The binder covered a largely helical patch on a ribosomal L7Ae/L30e/S12e/Gadd45 family protein from Bacillota, where nonpolar side chains from the N-terminal helix and two later helices lay among lysines and arginines. All structures and outcomes here came from a prediction model, and real binding may behave differently.

Target sequence: MNDSLLPSIGLARKAGKLILGFDAVSTACKNGTAALVLLSEDLSPKSRKEIVRIAQQYEIRWFDAPFQMGDIDRLLHKRAGILAVSDEGFVRMFLKHLPAHEKEDQTI

Starting binder, 73 residues: SPSLRERVFRAIARRFPEPREVLEGYLEDYPGPNYFKSPEEILEFMRDFFEAMGLEEKIEEMERVVRRVVAQQ

Structure prediction before any mutation:
Amino acid sequence: MNDSLLPSIGLARKAGKLILGFDAVSTACKNGTAALVLLSEDLSPKSRKEIVRIAQQYEIRWFDAPFQMGDIDRLLHKRAGILAVSDEGFVRMFLKHLPAHEKEDQTI
Amino acid sequence: SPSLRERVFRAIARRFPEPREVLEGYLEDYPGPNYFKSPEEILEFMRDFFEAMGLEEKIEEMERVVRRVVAQQ
Repeated sequence: MNDSLLPSIGLARKAGKLILGFDAVSTACKNGTAALVLLSEDLSPKSRKEIVRIAQQYEIRWFDAPFQMGDIDRLLHKRAGILAVSDEGFVRMFLKHLPAHEKEDQTI
Repeated sequence: SPSLRERVFRAIARRFPEPREVLEGYLEDYPGPNYFKSPEEILEFMRDFFEAMGLEEKIEEMERVVRRVVAQQ
């Protein structure tokens, strides 16, 4: 398993730009502080459906991302399957690690 | 002995005040495994991080620092 995604998550956390967990991310979507939502591969279908509905309702971009809840636990010492970033600069950093569709539209 | 990741993050923190607290805090709080497979991955990561921090004008100097650290082992 790769990747630069996990260190990116760690840096975003230390910069005060990472939001963790269903309740906190849901609140951030509703109050407009979430800029991007990322969902783990092993998030339960029920939790995924509910957070996606909220992200869509409040027009927050979201993606399934290539990490497991265990990766977050190992990195941050907190288990989470739902993350949000609150800073647009970090949004660009995270988007580079998402699946292959992004390479078809790269601007540079 | 410290990993390449740790040496790079510390060198960048020493040279650039803007990301210093973030990089030092990361190393203190998240000592886990080195996720980078090569010096090229570290360089690209630091470029992305500098862009995220709004430090585009300092990227060339940052890259020189990283390359120096890579060359010293």

At the start, the binder's second helix laid V22 and Y26 along the target's first helix, and its D29 paired with target K14. The following loop brought in Y30, Y35 and F36, and the third helix reached target F90, M93 and K96. Every swap below was in the binder, and each mutant was built from and compared with the best design so far, called the reference.

The first mutant was F9L+D29Q. F9 had only grazed target L11, while D29 had formed the salt bridge with target K14. The predicted effect was strongly negative, and the model could not place the binder reliably. Glutamine lacks the charge for that bridge, and leucine may have supported the binder's core less well than a ring, but the two effects could not be separated.

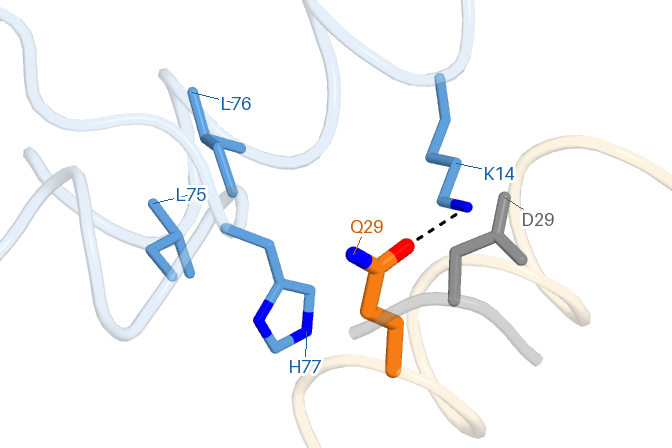
D29Q beside target K14, L75, L76 and H77, with the old side chain in gray, the new one in orange and target residues in blue. Here and below, any dashes link polar atoms that lie close in one sampled model; a bond that most other predictions lack is treated as absent in the text.

Next came I12V+E21R+F45H. Neither I12 nor E21 had any consistent target contact, whereas F45 had rested against target P7, S8, L11 and M93. This was a better predicted binder and became the reference. H45 kept P7, S8 and L11 but let go of M93, and binder A52 lost target G89. A smaller, more polar ring may have suited the spot beside the serine, although V12 and R21, both still off the interface, could have helped indirectly.

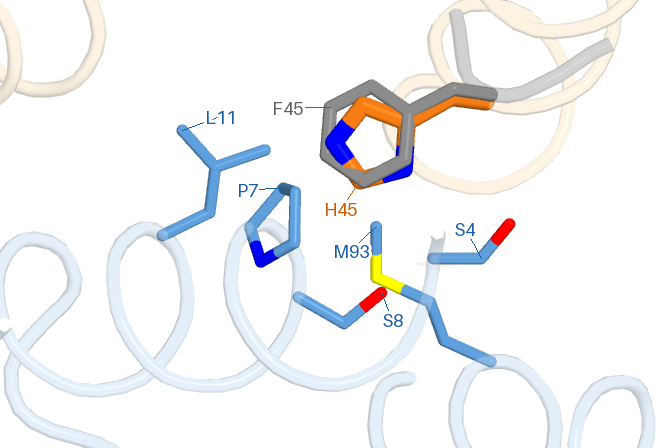
F45H with target S4, P7, S8, L11 and M93.

G25P+E41S changed a glycine that skimmed target K14 and a glutamate with no lasting contact. Predicted binding was essentially unchanged, so the reference stayed. P25 leaned on K14, while S41 and the backbone of binder K37 hydrogen-bonded to target D3. Such exposed bonds compete with water, which may explain why they added so little.

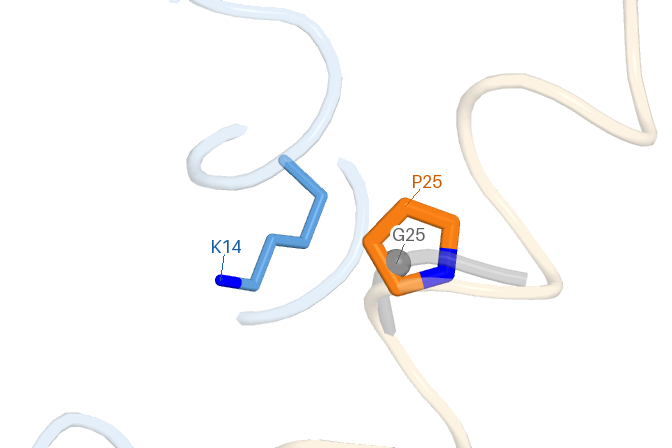
G25P next to target K14.

F9Y added a hydroxyl to a ring that by now sat against target L11. Predicted binding improved, and Y9 was carried forward. The tyrosine still touched L11, while binder H45 drew away from target S8 and L11. The contacts did not explain the gain, though the hydroxyl may have suited a partly exposed position.

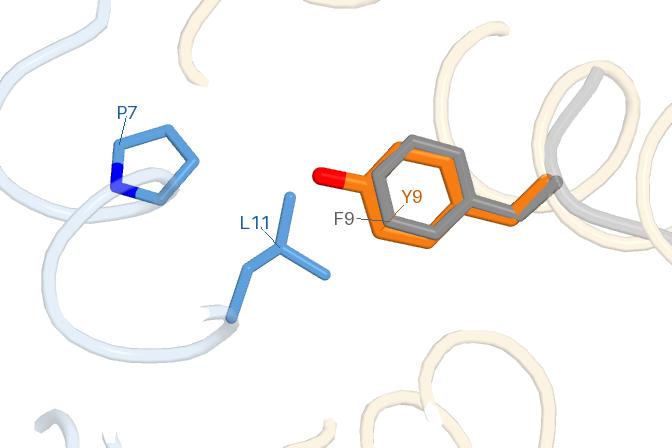
F9Y with target P7 and L11.

Y30A+D48I+A52L altered both ends of the interface. Y30 had covered target G10, R13, L75 and L76, and A52 had sat against target F90. D48 had touched target M93, with a salt bridge to K96 and a hydrogen bond to H97. The mutant was a far poorer predicted binder, with no dependable placement on the target. Losing a broad ring, removing a charge pair or crowding F90 could each have contributed.

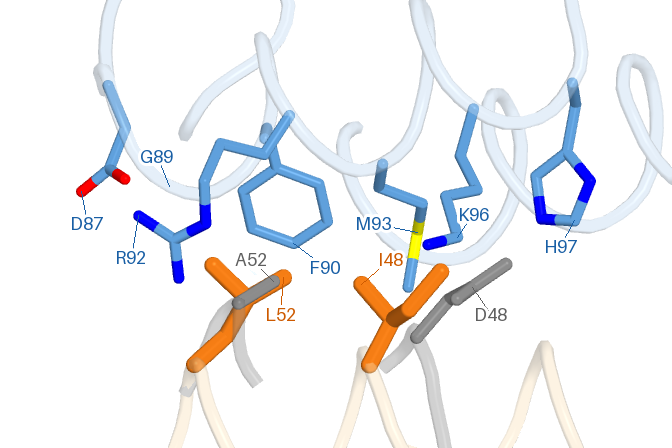
A52L and D48I near target G89, F90, R92, M93, K96 and H97.

A52N changed only the alanine facing target F90. Predicted binding was sharply reduced, and again no trustworthy complex emerged. A methyl group fits where a helix lies close against an aromatic ring, and asparagine was probably too large, too polar or both. A tight space would also fit the result with leucine.

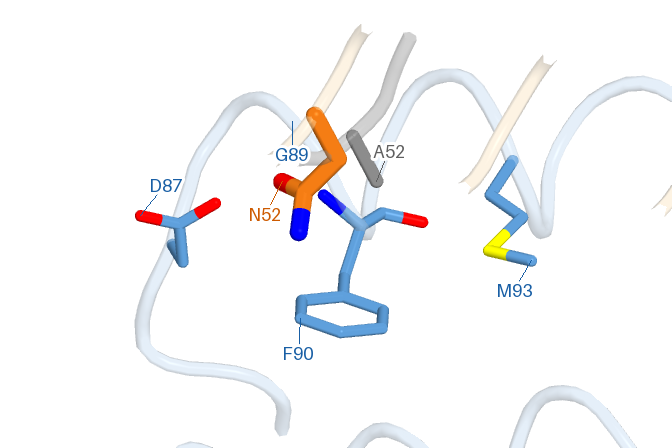
A52N among target D87, G89, F90 and M93.

In V22L+F49L, the old valine had touched target L11, K14 and A15, and the old phenylalanine target L11, F90 and M93. The predicted effect was large and negative. L22 kept the valine's partners, but L49 reached only L11. Elsewhere, binder Y9 lost L11, Y26 shifted from target P7 toward K14, and A52 moved from target F90 to G89. Leucine was probably too short to link the target's helices as F49 had, although the extra bulk at 22 may also have displaced the binder.

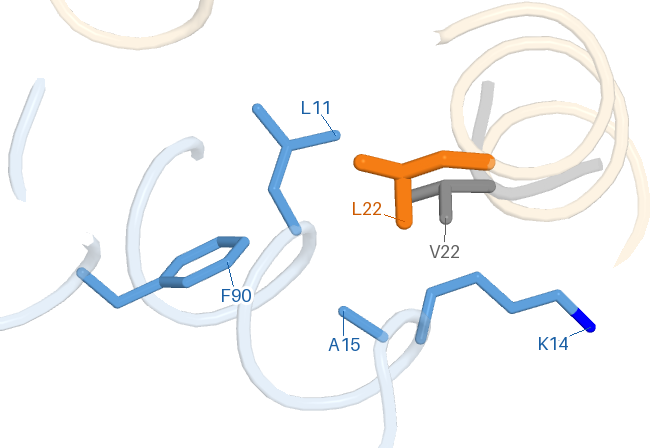
V22L with target L11, K14, A15 and F90.

K37M+H45Y replaced a loop lysine that had no regular partner and the histidine lying on target S4 and P7. Predicted binding was reduced. M37 settled onto S4 and P7, while Y45 touched target P7, S8, L11 and M93 and hydrogen-bonded to the backbone of P7 and S8. Binder F36, however, lost its hold on S4 and P7. The newcomers may simply have pushed aside a ring that fitted better.

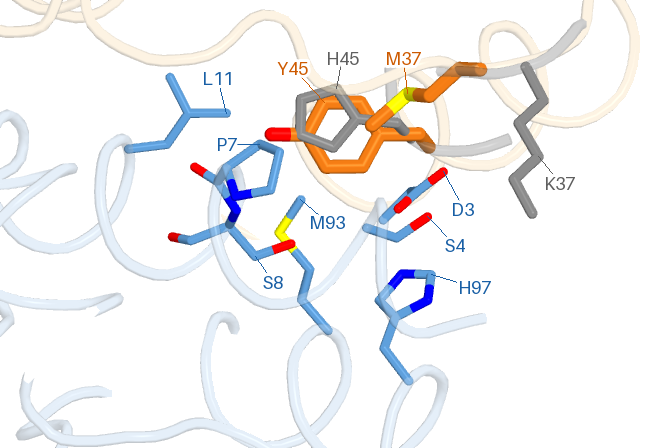
H45Y and K37M near target D3, S4, P7, S8, L11 and M93.

G25N put a polar side chain where glycine had just brushed target K14. The predicted effect was about neutral, and the swap was not kept. N25 and binder D29 both came to rest on K14. As with proline, extra contact with this flexible lysine seemed to be worth little.

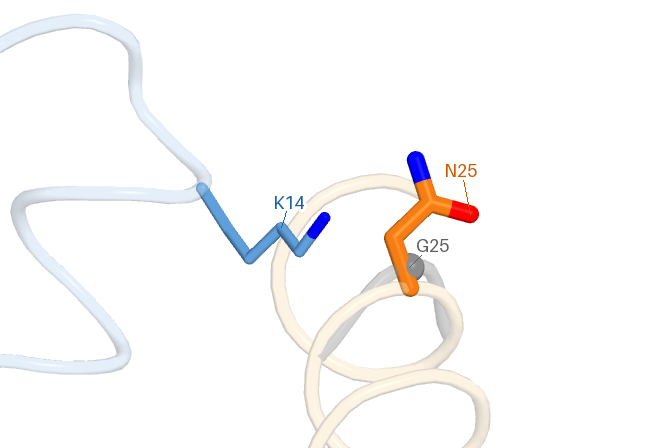
G25N beside target K14.

Y30I exchanged the ring that covered target G10, R13, L75 and L76 for a branched aliphatic side chain. Predicted binding stayed about level, so Y30 remained. I30 touched G10, K14 and L75, and binder D29 again lay closer against K14. Apparently a sizeable nonpolar group was enough here, with no need for an aromatic ring.

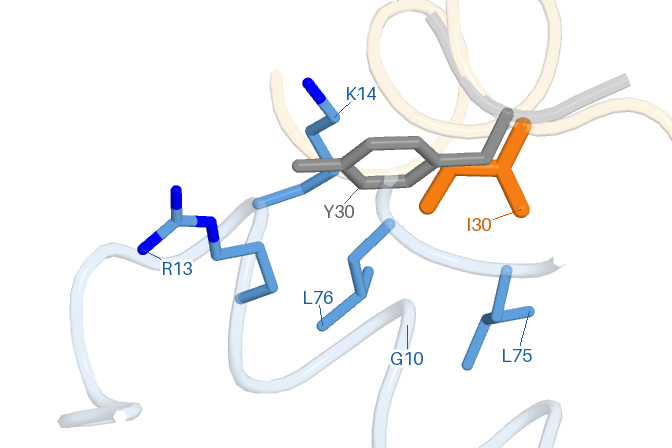
Y30I with target G10, R13, K14, L75 and L76.

Y9L+V22E+F49W changed residues that had all touched target L11, with V22 also reaching K14 and A15, and F49 reaching F90 and M93. The result was a much poorer predicted binder that the model could not dock with confidence. A charge beside L11, an oversized ring at 49 and the missing ring at 9 were all plausible causes.

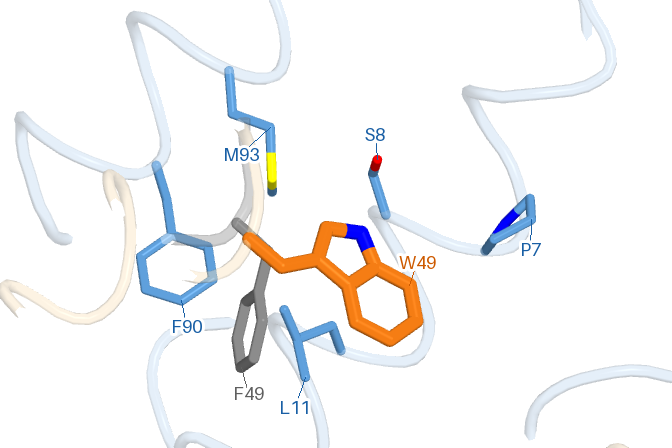
F49W among target P7, S8, L11, F90 and M93.

R5F+L23F replaced an arginine with no stable target contact and a leucine that only just reached target L11. The predicted effect was positive, and this became the reference. F23 now lay firmly against L11, while F5 stayed off the interface. Binder D29 added contact with target K14 and H45 regained target S8, though D48 lost target M93. Fuller burial of L11 was a likely reason, but F5 might also have steadied the binder's fold.

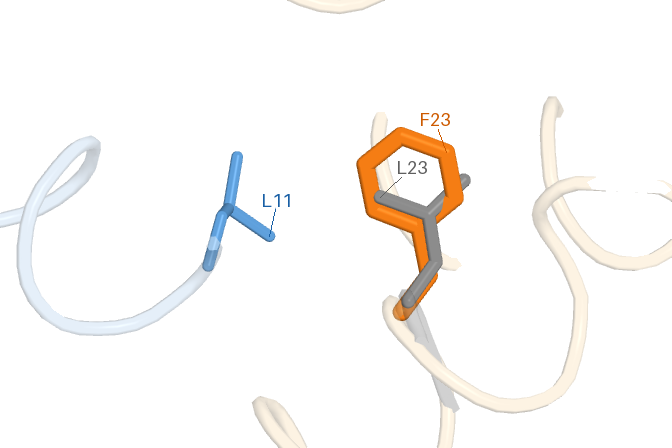
L23F next to target L11.

Then came Y30E+E41N+D48M. Y30 had spanned target G10, R13, K14, L75 and L76, E41 had grazed target D3, and D48 had been salt-bridged to target K96. This was a poorer predicted binder. N41 hydrogen-bonded to D3 and M48 lay along M93 and K96, but E30 made only a glancing contact with target H77. Binder Y26 picked up L75. The new contacts probably failed to repay the loss of nonpolar cover at 30 and of the charge pair at 48.

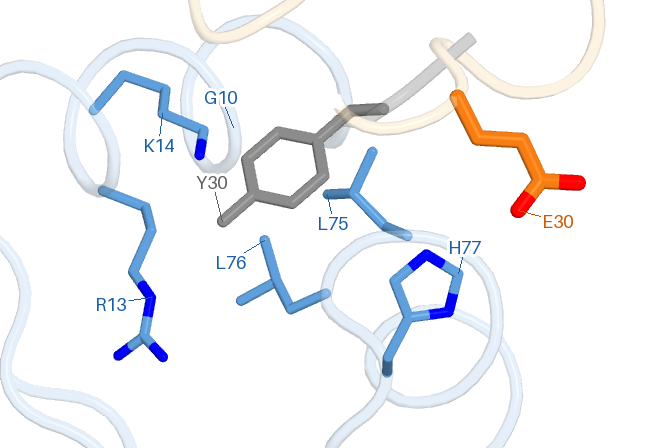
Y30E with target G10, R13, K14, L75, L76 and H77.

Y26Q removed the ring that had lain across target P7, G10 and L11. Predicted binding was greatly reduced, and the binder's position became uncertain. Glycine leaves a hollow on a helix face that a flat ring can fill, and a flexible, polar glutamine presumably could not do that job.

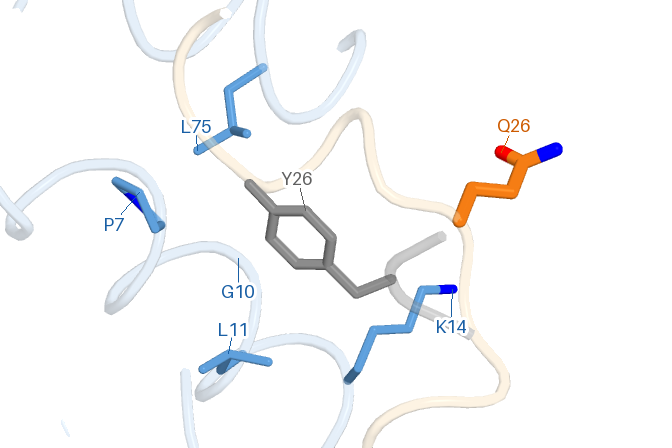
Y26Q laid onto the earlier design's pose, with target P7, G10, L11, K14 and L75.

V22W+K37N changed the valine that met target L11, K14 and A15, along with the unengaged loop lysine. The predicted effect was heavily negative. W22 kept K14 and A15 but missed L11, and N37 hardly reached target D3. Binder F5 gained target P7 and E51 paired with target R92, while H45 lost target S8. Tryptophan may have been too bulky for the valine's niche, shifting the binder, though N37 was not tested alone.

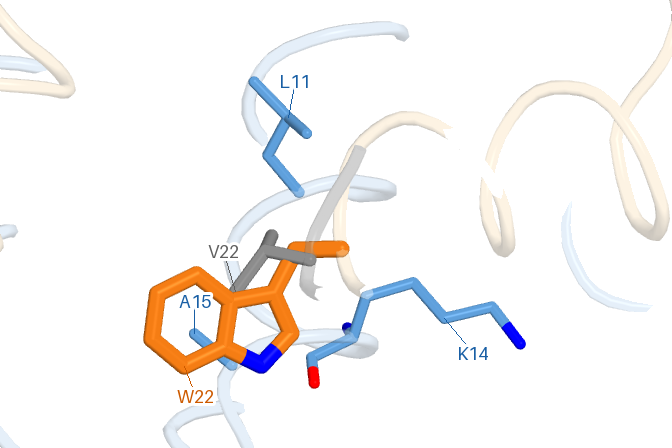
V22W with target L11, K14 and A15.

In Y9V+E41H, the tyrosine had rested on target L11 and the glutamate had lightly touched target D3. Predicted binding was much reduced. H41 hydrogen-bonded to target S4, but V9 no longer held any target contact. Binder V22 lost L11, Y30 lost target G10 and D29 lost its backbone bond to target H77, despite new contacts from Y26 and P31. Every mutant without a ring at 9 had fared badly, suggesting that it supported the interface, although each carried other swaps too.

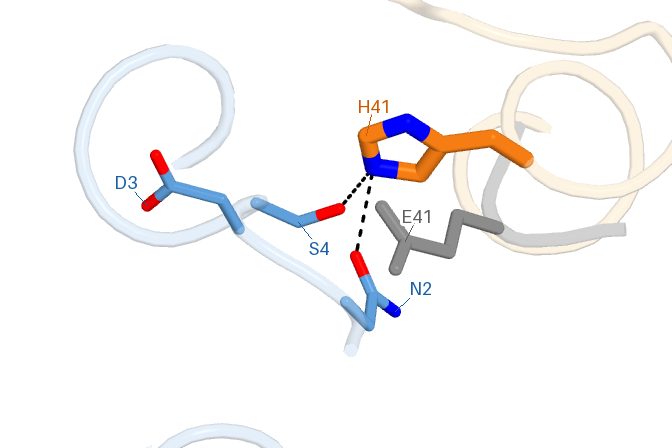
E41H near target N2, D3 and S4.

F36Y added a hydroxyl to the loop ring lying against target S4 and P7. The predicted effect was negative, so F36 stayed. Y36 held on to P7 but lost S4, perhaps because the ring had to move to make room for the hydroxyl or keep it in water.

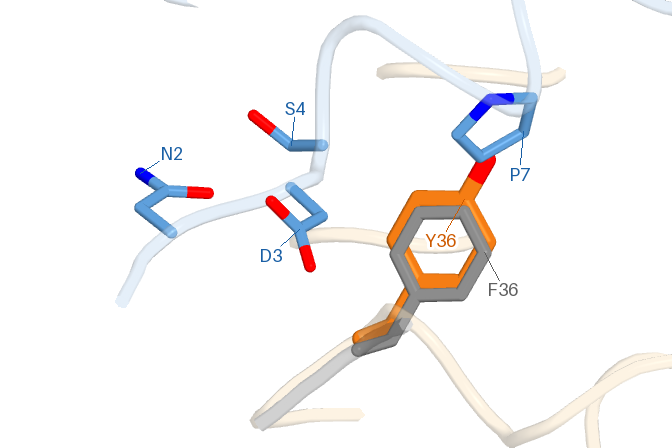
F36Y with target N2, D3, S4 and P7.

The best design overall was the reference that emerged from R5F+L23F. It carried R5F+F9Y+I12V+E21R+L23F+F45H relative to the start and was a far better predicted binder, with a confidently modelled interface.

Final binder: SPSLFERVYRAVARRFPEPRRVFEGYLEDYPGPNYFKSPEEILEHMRDFFEAMGLEEKIEEMERVVRRVVAQQ

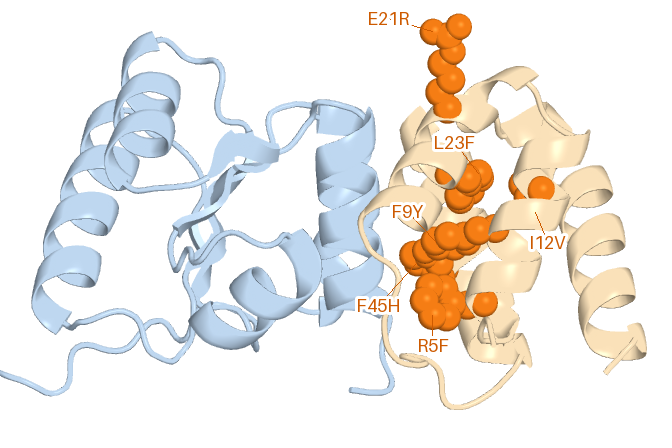
The whole final complex, with the target in pale blue, the binder in pale orange and side chains that differ from the start as orange spheres.

The predictions favored close nonpolar cover of the target's first helix. Target L11 was surrounded by binder Y9, V22, F23, Y26 and F49, with the clearest evidence for tyrosine at 9 and the ring at 26. Compact valine at 22 and phenylalanine at 23 and 49 also looked suitable, though these were only varied in combination. Near target S4 and P7, the model preferred phenylalanine to tyrosine at binder 36, and the best design had histidine at 45, hydrogen-bonded to target S8.

Target F90 appeared to want a small residue at binder 52, flanked by F49 and M53. Binder position 30 accepted tyrosine or isoleucine over target G10 and L75. At the rim, binder D29 paired with target K14, and E44 and D48 with target K96, and those charges looked worth keeping, though none was tested alone. The predictions argued against extra bulk at 22 or 52, polar replacements at 26 or 30, and resizing F49. New contacts from positions 25, 37 and 41 never came with a predicted gain, so a snug central fit seemed to matter more than additions at the edge.